A surface that mixes acidic and basic side chains with glycines and exposed hydrophobic groups poses a double problem: a binder must fit its shape while satisfying its charges and hydrogen bonds. The site on this archaeal 4Fe-4S ferredoxin was such a surface, built from helix, strand and loop, and the binder was an antibody Fv.

Target sequence: MELMSTNAKGKNIKGKKLLLYGSCLDENPQYLGGFEDYTKLSFCPEKEHINMAFYKLIAMMSVAEELVVITTDGSPHCVQMHYIAEDVLKYSERKFPLRHFVVQNGKMVEVSAEDVKLSRYLSKIKKLRGST

Starting heavy and light chains: VH: EVQLVESGGGLVQPGGSLRLSCAASGFTLSKYDMHWVRQAPGKGLEWVAYISSSGKYTYYADSVKGRFTISADTSKNTAYLQMNSLRAEDTAVYYCARAGYKDPSTGNYYYAGDYWGQGTLVTVSS VL: DIQMTQSPSSLSASVGDRVTITCRASQSILNFLAWYQQKPGKAPKLLIYSASRLQSGVPSRFSGSRSGTDFTLTISSLQPEDFATYYCQQVMNHPYTFGQGTKVEIK

Predicted complex (target, then binder):
Amino acid sequence: MELMSTNAKGKNIKGKKLLLYGSCLDENPQYLGGFEDYTKLSFCPEKEHINMAFYKLIAMMSVAEELVVITTDGSPHCVQMHYIAEDVLKYSERKFPLRHFVVQNGKMVEVSAEDVKLSRYLSKIKKLRGST
Amino acid sequence: EVQLVESGGGLVQPGGSLRLSCAASGFTLSKYDMHWVRQAPGKGLEWVAYISSSGKYTYYADSVKGRFTISADTSKNTAYLQMNSLRAEDTAVYYCARAGYKDPSTGNYYYAGDYWGQGTLVTVSS
Amino acid sequence: DIQMTQSPSSLSASVGDRVTITCRASQSILNFLAWYQQKPGKAPKLLIYSASRLQSGVPSRFSGSRSGTDFTLTISSLQPEDFATYYCQQVMNHPYTFGQGTKVEIK
């Protein structure tokens, strides 16, 4: 179901685990298969404003159990979905589990909150290339 | 009824080529992902190749990458495995398997090989 | 690549026994795990998909479970037709690797 057309406090959200994914994965849905217990919410950051997704997710995460975000790696639009999910956790009054995945070369890779944060700071990435 | 029938196996010399076919019936090939899986005599299962239902995505085991090509012909409802530069270690029974079922009621995607052919033997020896 | 470590490699059991087979993934594969049964000279048959979901037509004595990266196939009461080799397969990331198999033999 689409994030922006979904009732934030309806039966599909309240008490449920949520999977937020970039709508480009609708063409290759295999990465959704490990999340059969999750309510699946699509979002297209090229068609919809990312701040509207933020406000929607704030409302959803007031009643949902956890959030997983999965996107296509290397998209400057899609990486913002990870950024707003971290902001939702930061500004929410209740804490919830938050996990991040990216798809690169047909492979799903889990990334940490620290990886998401680091991707905003080119100077820190420059320093890390010398240490690994 | 869903059925997959492999053909095209046989005896070939090292460096030779074979094309395996996987004829599908009871379902539309273009709505499912397809895999090739092989089993050397007395050994376990080894995944070989994958093609998505759209044909856009193909993946290969490292042992066959550059030598084998998976393809599908939707007009014949048949998947293929083109095997070039064959080696003795490619000797195996080759199975095709369909995958990639999407449940329309839940939106869940089921990727496991739910139907398999009976296999075709490929023997590579000098 | 994701390694699938299956144990035991073989076991002997009697009809009516509870049988447990395990697979461990070298990294997280979530629920992207399938279990297959293979009899000599036959193609593999899907038993369990998505780690715990029973394939249509498979007897309810078969069940699957997951704890982290450890996956278990259980046969609650072994039947004569259950003597076979069992394989797990991860299907999260290519190469979609199998475990090495577990041969279940009659005692």
């Amino acid at each position: 179901m689409e994030l922006m057309s979904t009732n934030a406090k309806g039966k599909n959200i309240k008490g449920k685990k949520l999977l937020l994914y970039g709508s480009c994965l609708d063409e290759n849905p295999q990465y959704l298969g490990g999340f059969e217990d999750y309510t699946k919410l699509s979002f297209c950051p090229e068609k919809e404003h990312i701040n509207m997704a933020f406000y929607k997710l704030i409302a959803m995460m007031s009643v949902a159990e956890e959030l997983v975000v999965i996107t296509t790696d290397g998209s400057p639009h899609c990486v913002q979905m990870h950024y707003i999910a971290e902001d939702v956790l930061k500004y929410s009054e209740r804490k919830f589990p938050l996990r991040h995945f990216v798809v690169q070369n047909g492979k799903m890779v889990e990334v940490s909150a620290e990886d998401v944060k680091l991707s905003r700071y080119l100077s820190k990435i420059k320093k890390l290339r010398g240490s690994t | 009824e869903v059925q997959l029938v492999e053909s095209g196996g046989g005896l070939v010399q090292p460096g030779g080529s074979l094309r395996l076919s996987c004829a599908a019936s009871g379902f539309t090939l273009s709505k499912y992902d397809m895999h090739w899986v092989r089993q050397a005599p007395g050994k376990g299962l080894e995944w070989v190749a994958y093609i998505s239902s759209s044909g856009k995505y193909t993946y290969y085991a490292d042992s066959v990458k550059g030598r084998f090509t998976i393809s599908a012909d939707t007009s014949k409802n048949t998947a293929y495995l083109q095997m070039n530069s064959l080696r003795a270690e490619d000797t195996a029974v080759y199975y095709c398997a369909r995958a990639g079922y999407k449940d329309p009621s839940t939106g869940n995607y089921y990727y496991a090989g739910d139907y398999w052919g009976q296999g075709t033997l490929v023997t590579v020896s000098s | 690549d994701i390694q699938m470590t299956q144990s035991p490699s073989s076991l002997s059991a009697s009809v009516g026994d509870r049988v447990t087979i395990t697979c461990r993934a070298s990294q997280s594969i979530l629920n992207f795990l399938a279990w297959y049964q293979q009899k000599p000279g036959k193609a593999p048959k899907l038993l369990i998909y998505s780690a715990s979901r029973l394939q249509s037509g498979v007897p309810s004595r078969f069940s699957g479970s997951r704890s982290g990266t450890d996956f278990t196939l259980t046969i609650s009461s072994l039947q004569p037709e259950d003597f076979a080799t069992y394989y797990c397969q991860q299907v999260m990331n290519h190469p979609y690797t199998f475990g090495q198999g577990t041969k279940v033999e009659i005692k």

All structures and outcomes here were computed, not measured, with each change judged by how a predicted interface responded. Residues are numbered sequentially along each chain, not by an antibody convention. Those marked heavy or light belong to the Fv, and the parent sequence means the best design at the time of a trial.

## Trial 1: Heavy 59 and 108

Replacing heavy Tyr59 and heavy Asn108, both with Glu, was predicted to be very damaging. The tyrosine had rested against target Gly106, while the asparagine had touched target Glu36 and hydrogen-bonded to Lys40. The variant could not be placed reliably on the target. Losing the ring or setting an acid beside Glu36 might have been responsible, and neither replacement was kept.

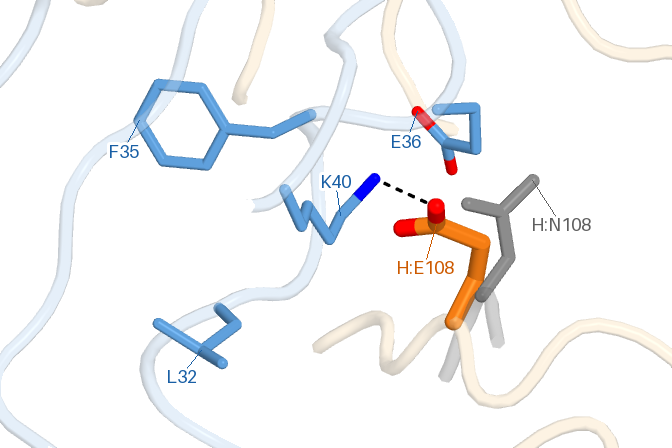
Heavy Asn108 to Glu near target Leu32, Phe35, Glu36 and Lys40, with the old side chain gray, the new one orange and target residues blue. These views use one predicted model apiece and draw its polar contacts as dashes; the description keeps to bonds found in a majority of the models.

## Trial 2: Light 93

Light Asn93 to His made predicted binding much weaker. Asparagine had lain against target Lys107 and hydrogen-bonded to the backbone of Met108. No dependable model of the new complex emerged, but a bulkier ring plausibly could not meet the fixed geometry of that backbone. Asn93 stayed.

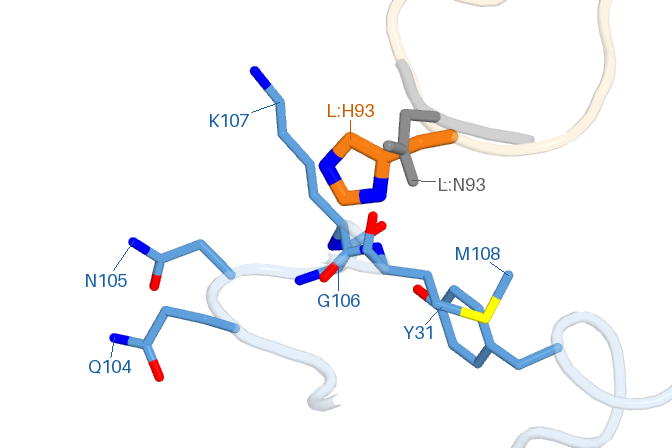
Light Asn93 to His, overlaid on the parent's pose, with target Tyr31 and Gln104 through Met108.

## Trial 3: Heavy 109

Heavy Tyr109 to Trp was predicted to be very harmful. The tyrosine had covered target Pro29, Gln30 and Gly33, a helical patch where glycine lets a flat ring approach closely. With tryptophan the binding orientation became uncertain, suggesting that the larger ring did not fit. The parent sequence was retained.

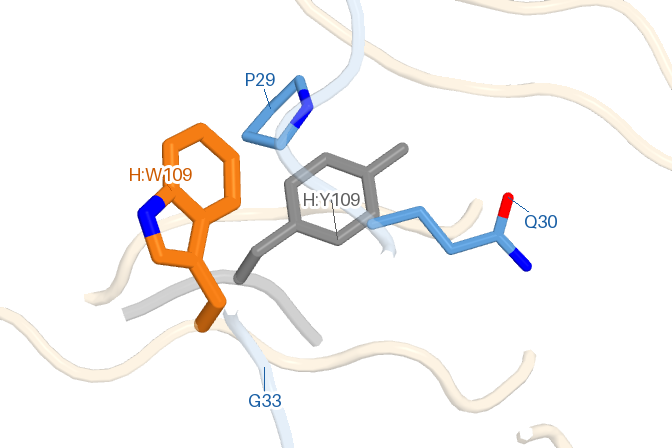
Heavy Tyr109 to Trp beside target Pro29, Gln30 and Gly33.

## Trial 4: Light 96

Predicted binding was far weaker after light Tyr96 to Phe. This replacement removed only a hydroxyl from a residue that had merely grazed target Gln30, yet no convincing complex was modelled. So faint a contact did not explain the loss, and Tyr96 was kept.

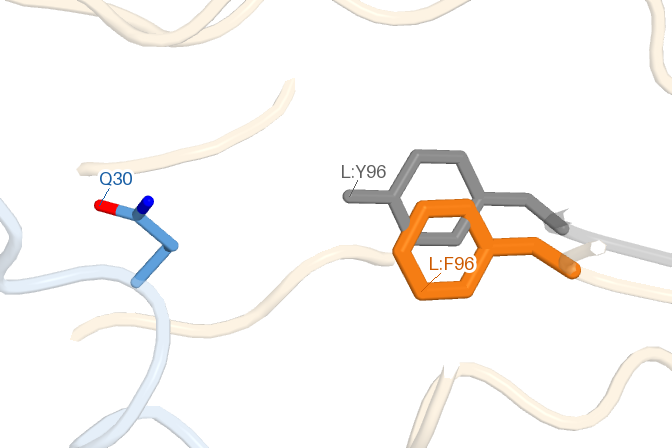
Light Tyr96 to Phe near target Gln30.

## Trial 5: Light 50 and 93

Light Ser50 to Asn, combined with light Asn93 to Lys, was predicted to be severely damaging. Serine had only brushed target Glu36, whereas Asn93 had bonded to the Met108 backbone. Lysine may have broken that bond while bringing a like charge toward target Lys107. The variant lacked a reliable pose and was dropped, with the blame unassigned between the two replacements.

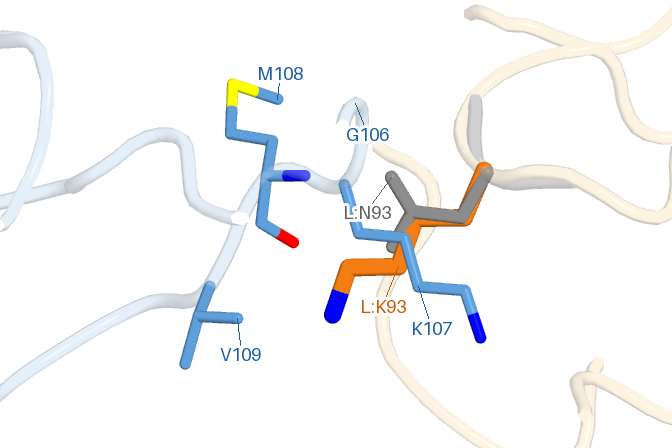
Light Asn93 to Lys, superimposed on the parent's pose, with target Gly106, Lys107, Met108 and Val109.

## Trial 6: Heavy 57 and 109

Heavy Tyr57 to Gly and heavy Tyr109 to Leu together made predicted binding much weaker. The rings had lain on target Asn28 and on the Pro29, Gln30 and Gly33 patch, respectively. Glycine has no side chain and leucine no flat face, so both contacts may have suffered, although the new arrangement was too uncertain to tell. Both tyrosines remained.

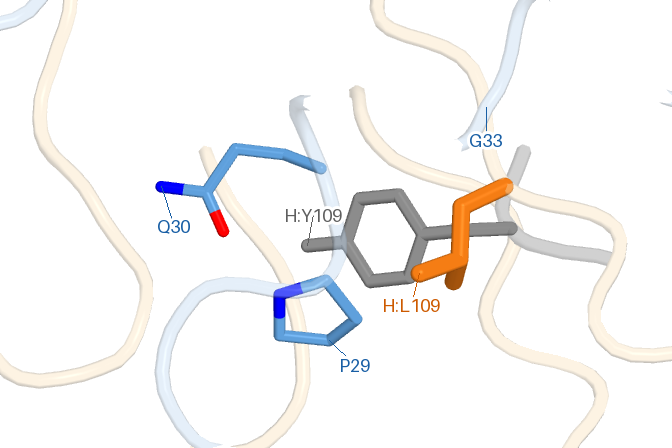
Heavy Tyr109 to Leu beside target Pro29, Gln30 and Gly33.

## Trial 7: Light 30 and 94

Light Leu30 to Glu, with light His94 to Phe, was predicted to be helpful. Leucine had contacted target Phe35 and Phe101. Glutamate kept the Phe101 contact and formed a salt bridge with target Arg99, though it also came close to the like charge of Glu110.

Histidine had hydrogen-bonded to the backbone of target Asn105 and touched Gly106 and Lys107. Phenylalanine gave up the Asn105 bond but still lay on Gly106, and its backbone bonded to the Gly106 backbone and to Lys107. Elsewhere, heavy Tyr57 gained a hydrogen bond to target Asn28, while heavy Tyr59 reached Asn105 and bonded to the Gly106 backbone. Charge pairing and a closer fit to this loop may both have contributed. The pair entered the parent sequence.

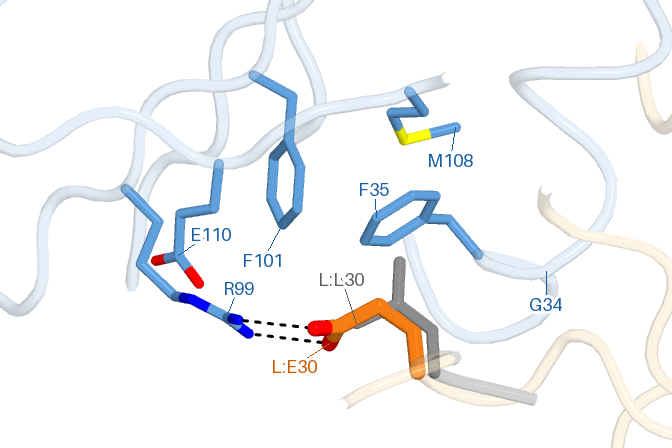
Light Leu30 to Glu among target Gly34, Phe35, Arg99, Phe101, Met108 and Glu110.

## Trial 8: Light 50

Light Ser50 to Lys was predicted to be strongly harmful. In the new parent sequence, serine had hydrogen-bonded to target Glu36 and the backbone of Gly33. Lysine touched Glu36 but made neither bond, nor a salt bridge. Its length probably suited this short gap poorly, despite the complementary charge, and serine was retained.

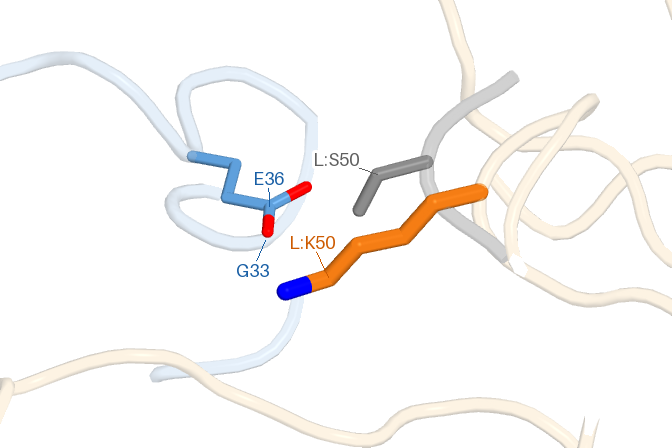
Light Ser50 to Lys near target Gly33 and Glu36.

## Trial 9: Heavy 113

Heavy Gly113 to Ala was predicted to be advantageous. Neither residue, in the third heavy-chain binding loop (CDR-H3), contacted the target consistently, and light Ser50 lost its bond to the target's Gly33 backbone. The contacts thus offered no explanation, although alanine restricts backbone motion and may have steadied the loop. It was carried forward.

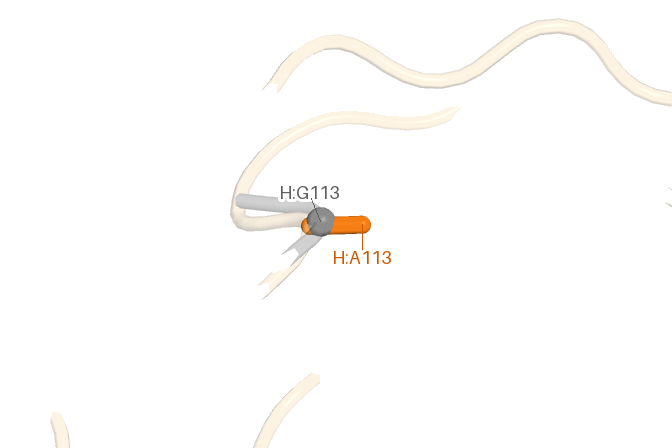
Heavy Gly113 to Ala, with no target residue close enough to be drawn.

## Trial 10: Heavy 50 and 57

With heavy Tyr50 to Asn and heavy Tyr57 to Thr, predicted binding was weaker. Position 50 lost its faint contact with target Gln30, and threonine only skimmed Asn28, where tyrosine had packed. The salt bridge from heavy Lys56 to target Glu27 also disappeared. Shortening both side chains may have loosened this loop's hold, and the parent sequence stood.

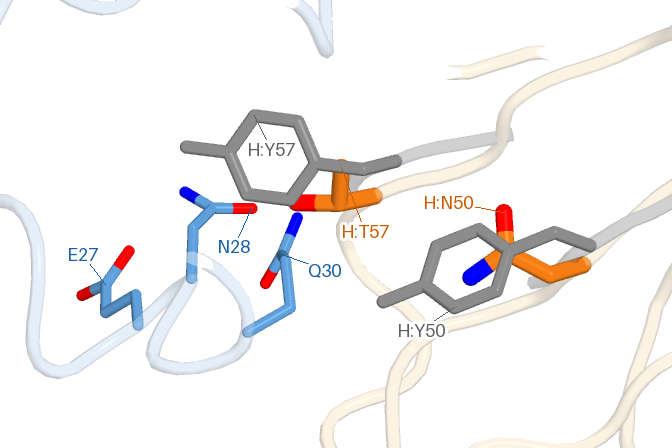
Heavy Tyr57 to Thr and heavy Tyr50 to Asn, with target Glu27, Asn28 and Gln30.

## Trial 11: Heavy 109 and light 50

Pairing heavy Tyr109 to Leu with light Ser50 to Glu was predicted to be very damaging. The first replacement took the ring off target Pro29, Gln30 and Gly33. The second put an acid where serine had hydrogen-bonded to target Glu36, inviting repulsion. Either could have accounted for the absence of a trustworthy pose, and neither was adopted.

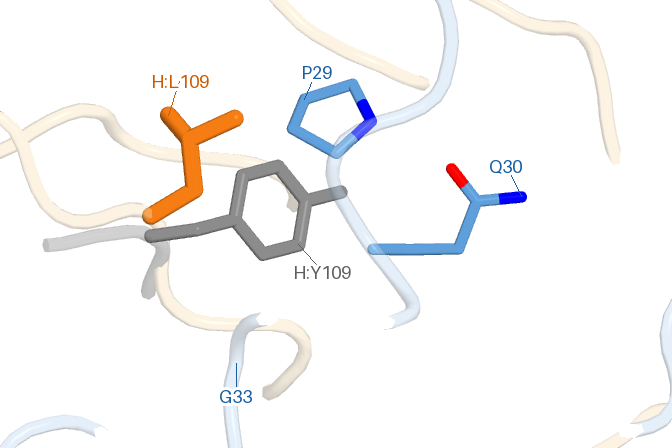
Heavy Tyr109 to Leu, laid onto the parent's pose, with target Pro29, Gln30 and Gly33.

## Trial 12: Heavy 99 and light 49

Heavy Ala99 to Tyr and light Tyr49 to His gave stronger predicted binding. Position 99, at the base of CDR-H3, had no stable target contact before or after, and framework position 49 lost a marginal one with target Glu36.

The surrounding contacts shifted, however. Heavy Tyr50 gained a hydrogen bond to target Gln30, and heavy Tyr111 moved its contact from Gly33 to Gln30. Heavy Lys102 lost a salt bridge to target Asp26, and heavy Asn108 its bond to Lys40. The benefit was presumably indirect, perhaps a reseating of CDR-H3, and could not be credited to either replacement alone. Both joined the parent sequence.

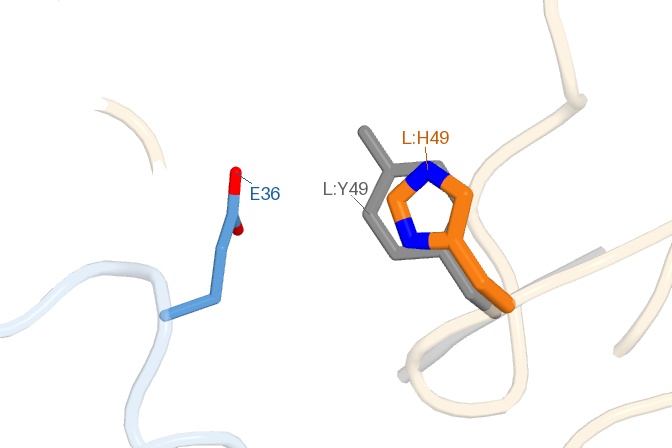
Light Tyr49 to His near target Glu36.

## Trial 13: Light 30 and 94

Light Glu30 to Asn, with light Phe94 to Thr, left predicted binding far weaker. Neutral asparagine could not reproduce the salt bridge to target Arg99, and threonine lacked the ring that had lain on Gly106. The complex was no longer modelled with confidence, so the two effects remained inferences. Glu30 and Phe94 were kept.

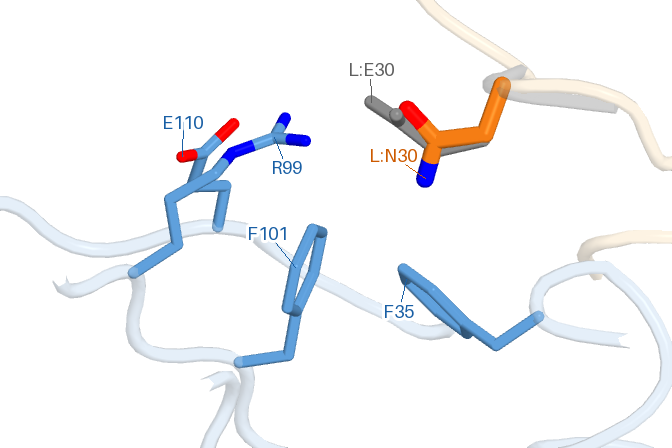
Light Glu30 to Asn, overlaid on the parent's pose, with target Phe35, Arg99, Phe101 and Glu110.

## Trial 14: Heavy 52 and 57

Heavy Ser52 to Asn and heavy Tyr57 to Val were together predicted to be tolerated. Serine had grazed target Asn28, and asparagine grazed both Glu27 and Asn28. Valine barely reached Asn28, where tyrosine had packed. The ring therefore seemed dispensable, at least alongside Asn52, but with no clear gain the parent sequence was unchanged.

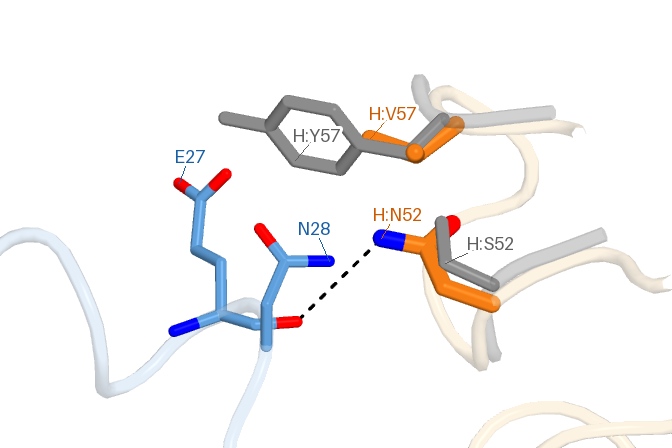
Heavy Tyr57 to Val and heavy Ser52 to Asn beside target Glu27 and Asn28.

## What the predictions favored

The best design came from trial 12 and carried heavy Ala99 to Tyr and Gly113 to Ala, with light Leu30 to Glu, Tyr49 to His and His94 to Phe. Its interface was confidently modelled, and its predicted binding was far stronger than at the start.

Final heavy and light chains: VH: EVQLVESGGGLVQPGGSLRLSCAASGFTLSKYDMHWVRQAPGKGLEWVAYISSSGKYTYYADSVKGRFTISADTSKNTAYLQMNSLRAEDTAVYYCARYGYKDPSTGNYYYAADYWGQGTLVTVSS VL: DIQMTQSPSSLSASVGDRVTITCRASQSIENFLAWYQQKPGKAPKLLIHSASRLQSGVPSRFSGSRSGTDFTLTISSLQPEDFATYYCQQVMNFPYTFGQGTKVEIK

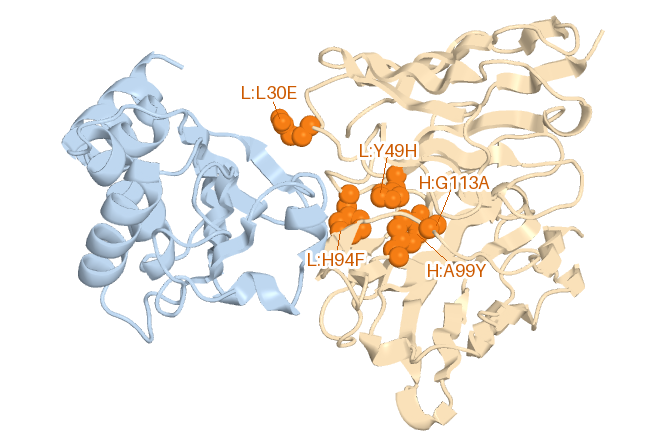
The final complex, with the target pale blue, the binder pale orange and side chains that differ from the start as orange spheres.

The predictions favored aromatic faces over the target's glycine-containing patches: heavy Tyr109 on Pro29, Gln30 and Gly33, light Phe32 across Tyr31, Gly33, Gly34, Phe35 and Met108, and heavy Tyr59 and light Phe94 on Gly106. Heavy Tyr50 and Tyr111 engaged target Gln30, and light Met92 lay on Met108. A compact amide at light 93 suited the target's Met108 backbone, while light Glu30 and heavy Lys56 supplied opposite charges for target Arg99 and Glu27.

They disfavored tryptophan at heavy 109, histidine at light 93, lysine in place of the small light Ser50, and removal of the light Tyr96 hydroxyl. Added acids near target Glu36 and leucine at heavy 109 were also suspect, though tested only in pairs. Away from the contact surface, the models preferred alanine to glycine at heavy 113, suggesting that the residues supporting a loop deserved attention along with those touching the target.